User: The target is a putative Fis-like DNA-binding protein from Comamonadaceae: MTSDDLPADRPHASAGLEQCVRDSLHSYFRDLGGETPDGVYDMVVRLVEKPLLEVVMSHADHNQSRAAQWLGLNRNTLRKKLASHQLL

The starting antibody Fv is: VH: EVQLVQSGAEVKKPGASVKVSCKASGYTFTSYAIHWVRQAPGQGLEWIGYIKPEDGGTTYRRKFQGRVTMTADTSTSTVYMELSSLRSEDTAVYYCARRLSYYLALKYWGQGTLVTVSS VL: DVQVTQSPSSLSASVGDRVTITCRSSQSPREFFGIYALSWYLHKPGKAPQLLIYEASTRASGVPDRFSGSGSGTDFTLTISSLQPEDFATYYCQQRQRGVITFGQGTKVEIK

Co-folded model of the target and the binder:
Amino acid sequence: MTSDDLPADRPHASAGLEQCVRDSLHSYFRDLGGETPDGVYDMVVRLVEKPLLEVVMSHADHNQSRAAQWLGLNRNTLRKKLASHQLL
Amino acid sequence: EVQLVQSGAEVKKPGASVKVSCKASGYTFTSYAIHWVRQAPGQGLEWIGYIKPEDGGTTYRRKFQGRVTMTADTSTSTVYMELSSLRSEDTAVYYCARRLSYYLALKYWGQGTLVTVSS
Amino acid sequence: DVQVTQSPSSLSASVGDRVTITCRSSQSPREFFGIYALSWYLHKPGKAPQLLIYEASTRASGVPDRFSGSGSGTDFTLTISSLQPEDFATYYCQQRQRGVITFGQGTKVEIK
């Protein structure tokens, strides 16, 4: 394995997803005001996870075993995630 | 199951104070603020402020600053809202409410407490 | 301060009608991943308010699919596709910004 086989450790020039996550979380904490945050990890992950599963399932012709392989998840894990997003 | 149960109706004279309670159950009491919202007869919903039971921190809408005091008792999982120097326009149903787990909308509501201010 | 104005203040409708209520804010609600932080509530006399829609278009758990929310910027809409007898109530939009909550003045939906 060479360093070229690893994901880049520096951001690309795009103002895309990374900046959207930063801006959205800053806005969320600002709107929360002084309230104690809860569940921020799940909130962000679920938001990204749903469209990820939708697109991969579509390209996999809704074959859960194929989609799970492509996602790097076991099938039972994928099925639970699909259920939690009401995509079954 | 998240539940918010409020104290009973109150009748007060102008100039008095009222203290309304909101007992929370079904979740970790210190994890979420309790908001207070009122509705006067013929009027819309009006937000008053919130209290954080974790440390007693409060935020009040400017119009209520100086007249409202919110407190929390973690041993009974109860929040109190006290409104002082009552006037007839303070006659309203007062609600306590808690937000969703992830989002900021108010999902869980108490049953309401009618406070009547009359001479 | 944020001002939130609903239109109309009241309306009369029959069961089965399509009802549209609008909400306009003086300041755009927070864009969370391109989603506006605006909520809709149903309120009946003697009952607590009920959350219908949050994040502009997400239905709360247990809310029938005849309720939908849409909008962007400062203009938002609640639509009831086919009004039912239990839908006669007052409806409120709500914006939260910097920890402060602001409700619209309400829209009363009455039976014709």

Where is the site?

Model: It spans two helical stretches of the target, Val21 to Leu32 and Asp42 to Leu47, and the loop between them, mixing hydrophobic and acidic side chains. Numbering is sequential along each chain. All structures and outcomes here are computed predictions, not measurements. Each candidate is compared with the parent, the best design so far.

User: What does light R98D do?

Model: Predicted affinity increases greatly. The starting design has no reliable pose, whereas Asp98 in CDR-L3 forms a salt bridge with target Arg30 and a backbone hydrogen bond to target Asp31. Replacing a positive charge with a negative one probably suits that arginine enough to outweigh the nearby aspartate. This candidate becomes the parent.

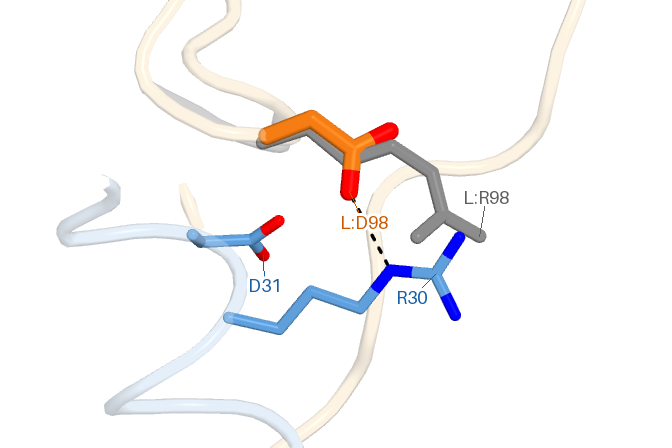
Light R98D with target Arg30 and Asp31, showing the old side chain in gray, the new in orange and target residues in blue. Here and below, any dashes link polar atoms that lie close in one sampled model; some don't hold up in repeat predictions, and the text doesn't count them.

User: What about heavy Y50L with light G99A?

Model: The predicted effect is negative. Heavy Tyr50 in CDR-H2 rests against target Gly34 and Glu35 and hydrogen-bonds to their backbone, while leucine makes no lasting contact. Light Ala99 keeps glycine's backbone bond with target Asp31 and adds contact with Gly33. Losing the tyrosine is the likelier cause, though neither mutation is tested alone.

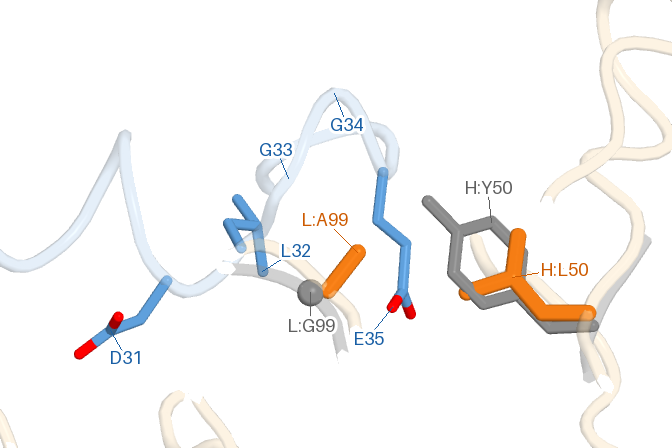
Heavy Y50L and light G99A with target Asp31 through Glu35.

User: And heavy S31R with light I101P?

Model: This candidate is more likely to bind, by the model, and both mutations carry forward. Heavy Ser31 in CDR-H1 only grazes target Thr36, and arginine grazes both Thr36 and Asp38. Light position 101 has no steady contact either way. A positive charge may suit this acidic loop, but the contacts do not explain the gain.

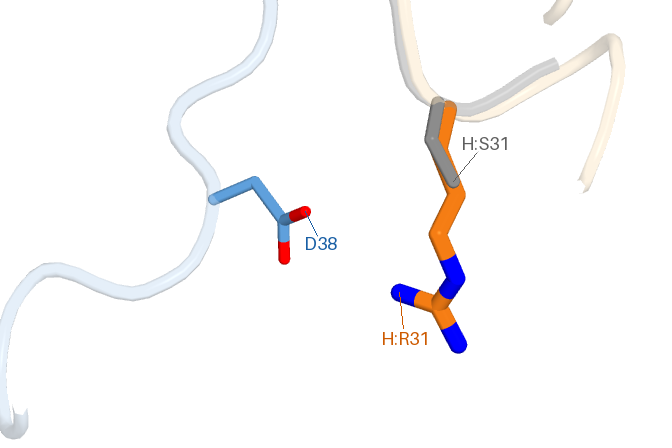
Heavy S31R with target Asp38.

User: How does light R30W fare?

Model: Predicted affinity decreases sharply. Light Arg30 in CDR-L1 lies against target Ser27, Arg30 and Asp31, forming a salt bridge with the last. Tryptophan hydrogen-bonds to target Ser27 and reaches Tyr28, but cannot pair charges. Heavy Tyr103 and Leu104 also lose contacts, suggesting that the bulky ring shifts the whole interface.

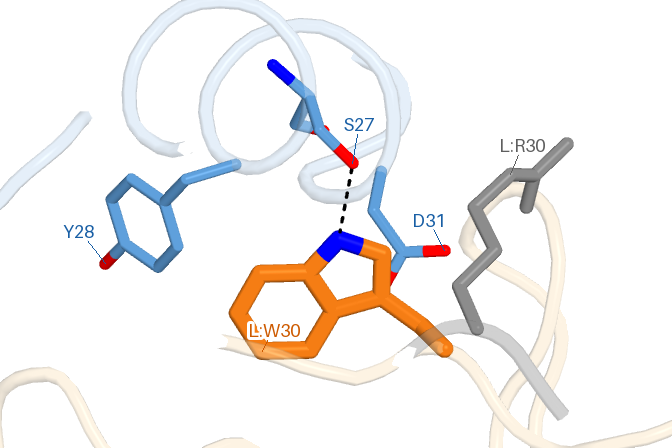
Light R30W with target Ser27, Tyr28 and Asp31, the old binder overlaid on the new pose.

User: What happens with light F32N and Q97N?

Model: The pair is predicted to destabilize the complex. Light Phe32 sits against target Ser24 and Tyr28. Asparagine gives up Ser24 and hydrogen-bonds to target Ser27, Asp31 and the Tyr28 backbone. Light position 97 only brushes target Asp31 in either form. Heavy Tyr102 and Tyr103 lose contacts too, so the new polar bonds may not repay the lost packing.

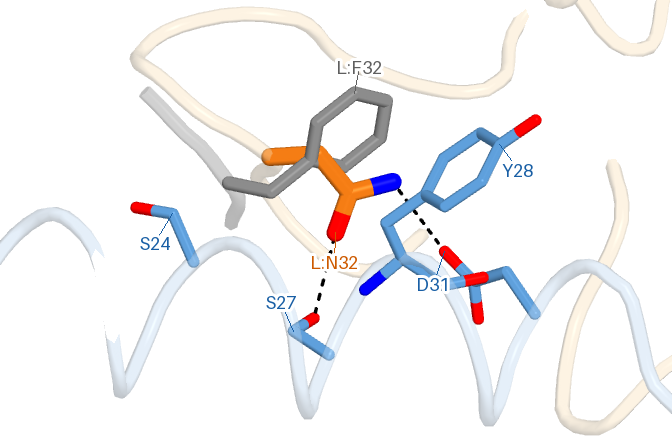
Light F32N with target Ser24, Ser27, Tyr28 and Asp31.

User: And heavy L100Y with S101R?

Model: The predicted effect is positive, making this the new parent. In CDR-H3, Ser101 hardly reaches target Asp38, whereas Arg101 lies against target Asp42 and forms a salt bridge. Heavy Tyr102 trades its contact with Asp42 for a backbone hydrogen bond with Asp38. Neither residue at heavy position 100 holds a target contact. The longer reach at 101 plausibly helps, although Tyr100 could contribute by shaping the loop.

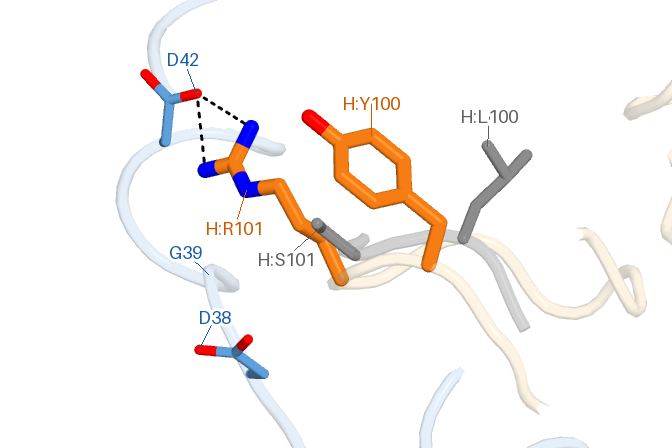
Heavy L100Y and S101R with target Asp38, Gly39 and Asp42.

User: What about heavy R101Y with light E31Q?

Model: Predicted affinity is about the same, so the parent stays. Heavy Tyr101 replaces the salt bridge to target Asp42 with a hydrogen bond and spreads across Asp38 and Gly39. Light position 31 remains marginal, next to target Ser27. Heavy position 101 seems to need reach and a polar tip more than a charge.

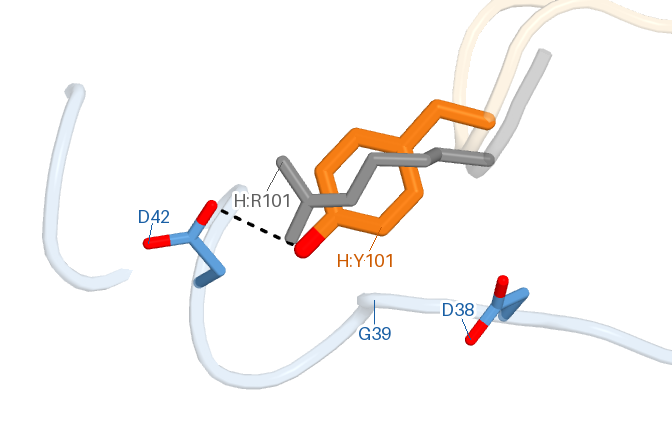
Heavy R101Y with target Asp38, Gly39 and Asp42.

User: What does heavy R99N do?

Model: It makes binding less likely, by the model. Heavy Arg99 in CDR-H3 lies along target Glu35, pairs with its charge and hydrogen-bonds to the Thr36 backbone. Asparagine scarcely meets Glu35, and is probably too short to hold this loop, besides being neutral.

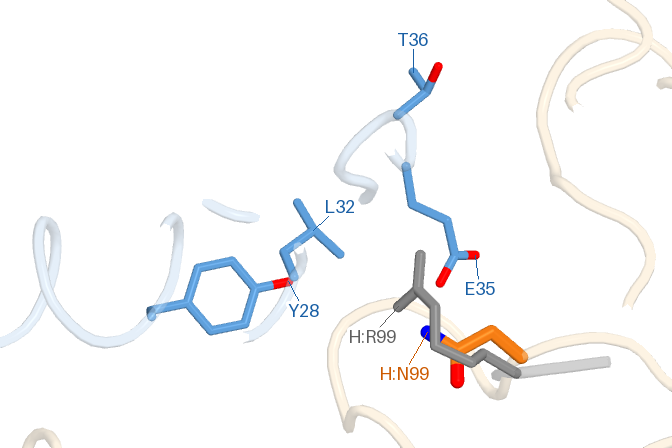
Heavy R99N with target Tyr28, Leu32, Glu35 and Thr36.

User: And heavy R99N together with light R96K?

Model: The predicted effect is strongly negative, and no reliable pose emerges. In the parent, light Arg96 in CDR-L3 forms a second salt bridge with target Glu35 and hydrogen-bonds to the backbone of Asp31 and Leu32. The drop exceeds that of R99N alone, suggesting that lysine, despite its charge, cannot replace arginine's branched hydrogen-bonding tip in this background.

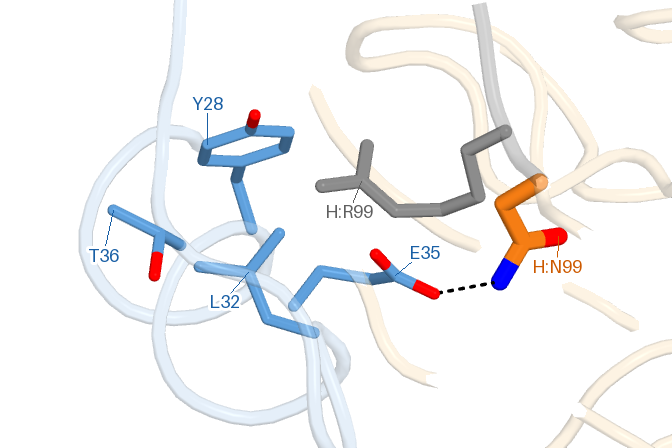
Heavy R99N in the paired candidate, with target Tyr28, Leu32, Glu35 and Thr36.

User: How do light F33W and R96H fare?

Model: They are predicted to destabilize the complex severely. Light Phe33 in CDR-L1 nestles among target Val21, Ser24, Leu25, Val44 and Leu47. Tryptophan keeps Val21 and Leu47 but moves toward target Leu17, Cys20 and Val48. Light His96 loses arginine's salt bridge and backbone bonds, only skimming target Asp31 and Glu35. Either change could be responsible.

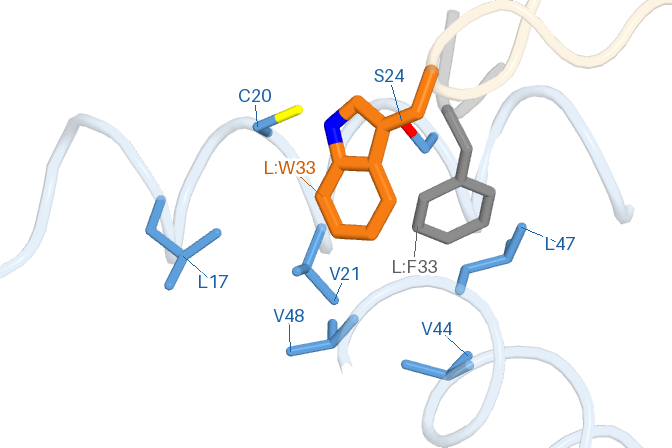
Light F33W with target Leu17, Cys20, Val21, Ser24, Val44, Leu47 and Val48.

User: What about light R30D?

Model: Predicted affinity decreases. The new aspartate still touches target Asp31, but like charges now meet where there was a salt bridge. Together with the tryptophan result, this suggests that pairing with Asp31 matters at this position, even with target Arg30 close by.

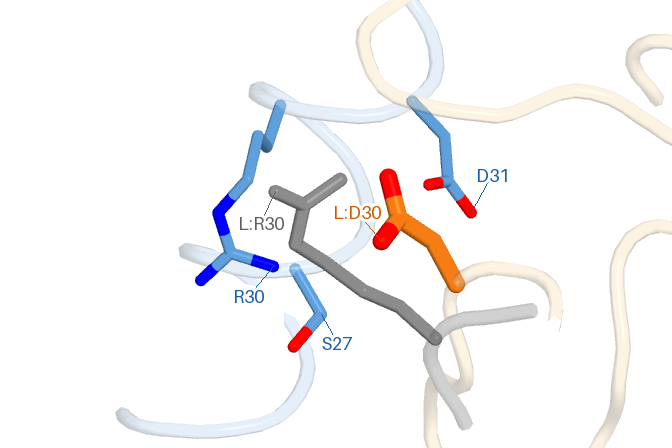
Light R30D with target Ser27, Arg30 and Asp31.

User: And heavy R31D with R101S?

Model: This candidate is less likely to bind, by the model. In the current parent, heavy Arg31 forms a salt bridge with target Asp38, as heavy Arg101 does with Asp42. Both bridges disappear, leaving faint contacts with target Thr36 and Asp38. Removing two positive charges and adding a negative one probably suits this acidic surface poorly.

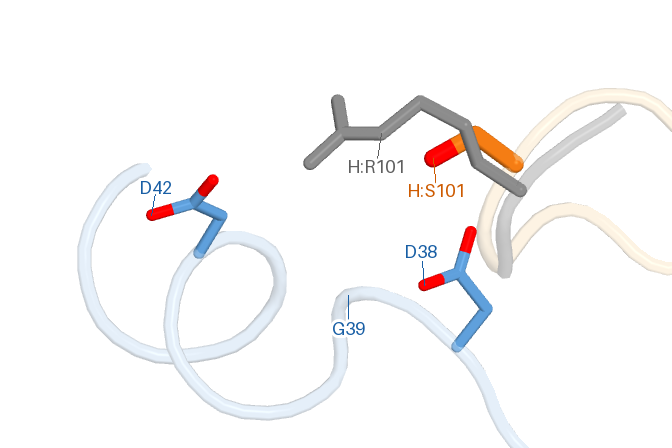
Heavy R101S with target Asp38, Gly39 and Asp42.

User: What happens with heavy R31T and L104M?

Model: The predicted effect is neutral, and neither is kept. Heavy Thr31 contacts target Asp38 without a salt bridge. Heavy Met104 in CDR-H3 preserves leucine's packing against target Tyr28 and Leu32 and adds Asp31. Both appear tolerated, though a gain at one could mask a loss at the other.

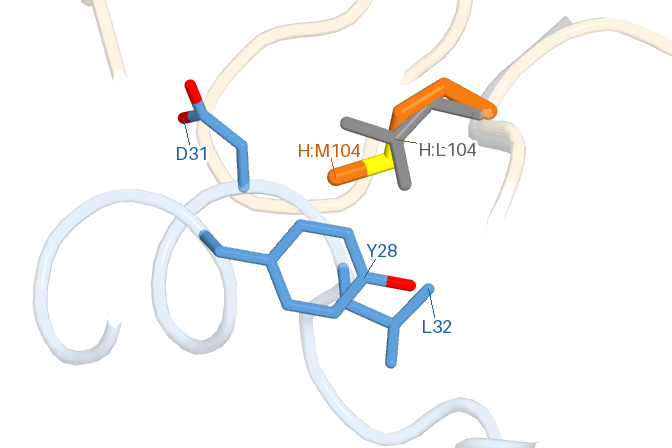
Heavy L104M with target Tyr28, Asp31 and Leu32.

User: And heavy L104A?

Model: Predicted affinity decreases. Alanine loses target Tyr28 and only brushes Asp31 and Leu32. Neighbouring contacts rearrange, with heavy Arg101 gaining a salt bridge to target Asp38 and heavy Tyr102 losing its backbone bond there. Position 104 apparently needs the hydrophobic bulk that leucine or methionine supplies.

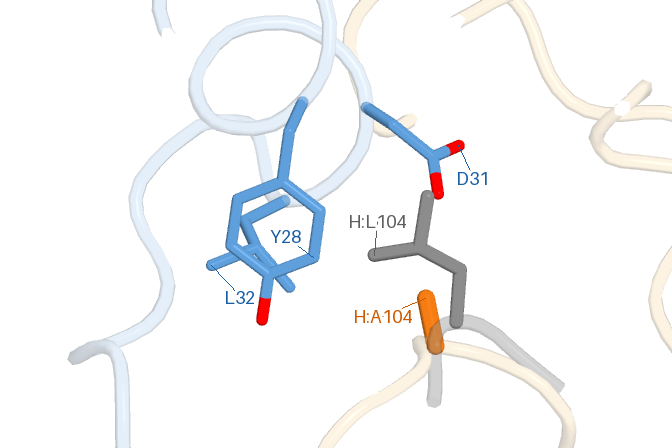
Heavy L104A with target Tyr28, Asp31 and Leu32.

User: What about light R30S with F33A?

Model: The pair is predicted to destabilize the complex greatly. Light Ser30 offers target Asp31 a hydrogen bond in place of the salt bridge. Light Ala33 keeps the backbone hydrogen bond to target Ser24 but loses all the ring's packing, including that against Val21, Leu25, Val44 and Leu47. Light Phe32 moves from target Tyr28 toward Leu25 and Met43. Taking the ring out of this hydrophobic patch is probably costly, though the lost charge pair may share the blame.

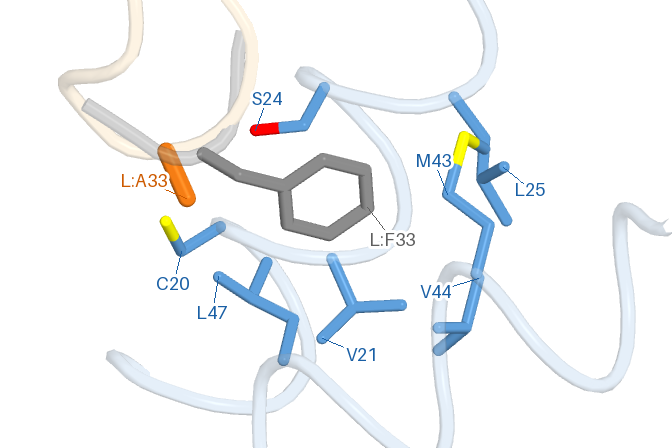
Light F33A with target Cys20, Val21, Ser24, Leu25, Met43, Val44 and Leu47.

User: Which design ranks highest overall?

Model: The one carrying heavy S31R, L100Y and S101R with light R98D and I101P. Its predicted affinity is far above that of the start, and its interface is modelled with moderate confidence.

Its sequence is: VH: EVQLVQSGAEVKKPGASVKVSCKASGYTFTRYAIHWVRQAPGQGLEWIGYIKPEDGGTTYRRKFQGRVTMTADTSTSTVYMELSSLRSEDTAVYYCARRYRYYLALKYWGQGTLVTVSS VL: DVQVTQSPSSLSASVGDRVTITCRSSQSPREFFGIYALSWYLHKPGKAPQLLIYEASTRASGVPDRFSGSGSGTDFTLTISSLQPEDFATYYCQQRQDGVPTFGQGTKVEIK

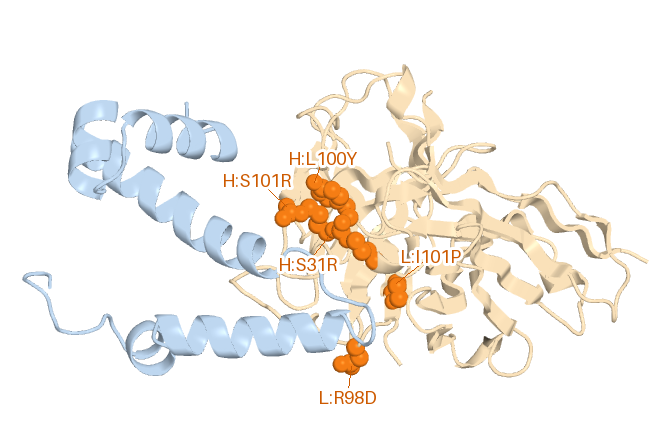
The final complex, with the target in pale blue, the binder in pale orange and side chains that differ from the start as orange spheres.

User: What does this target want from a binder?

Model: The predictions favor long, positive side chains facing its acidic residues: heavy Arg99 and light Arg96 at target Glu35, and light Arg30 at target Asp31. Light position 98 faces target Arg30 and prefers aspartate to arginine. Heavy position 101 appears to accept arginine or tyrosine against target Asp42, and heavy position 31 arginine or threonine against Asp38.

They also favor hydrophobic cover for the helices, from light Phe32 and Phe33 and leucine or methionine at heavy position 104, with heavy Tyr50 holding the target's loop. The evidence for these aromatic residues comes from paired mutations, so it is less certain.

By the model, avoid shortening these side chains, placing aspartate opposite the target's own acids, or putting tryptophan at light position 30 and possibly 33.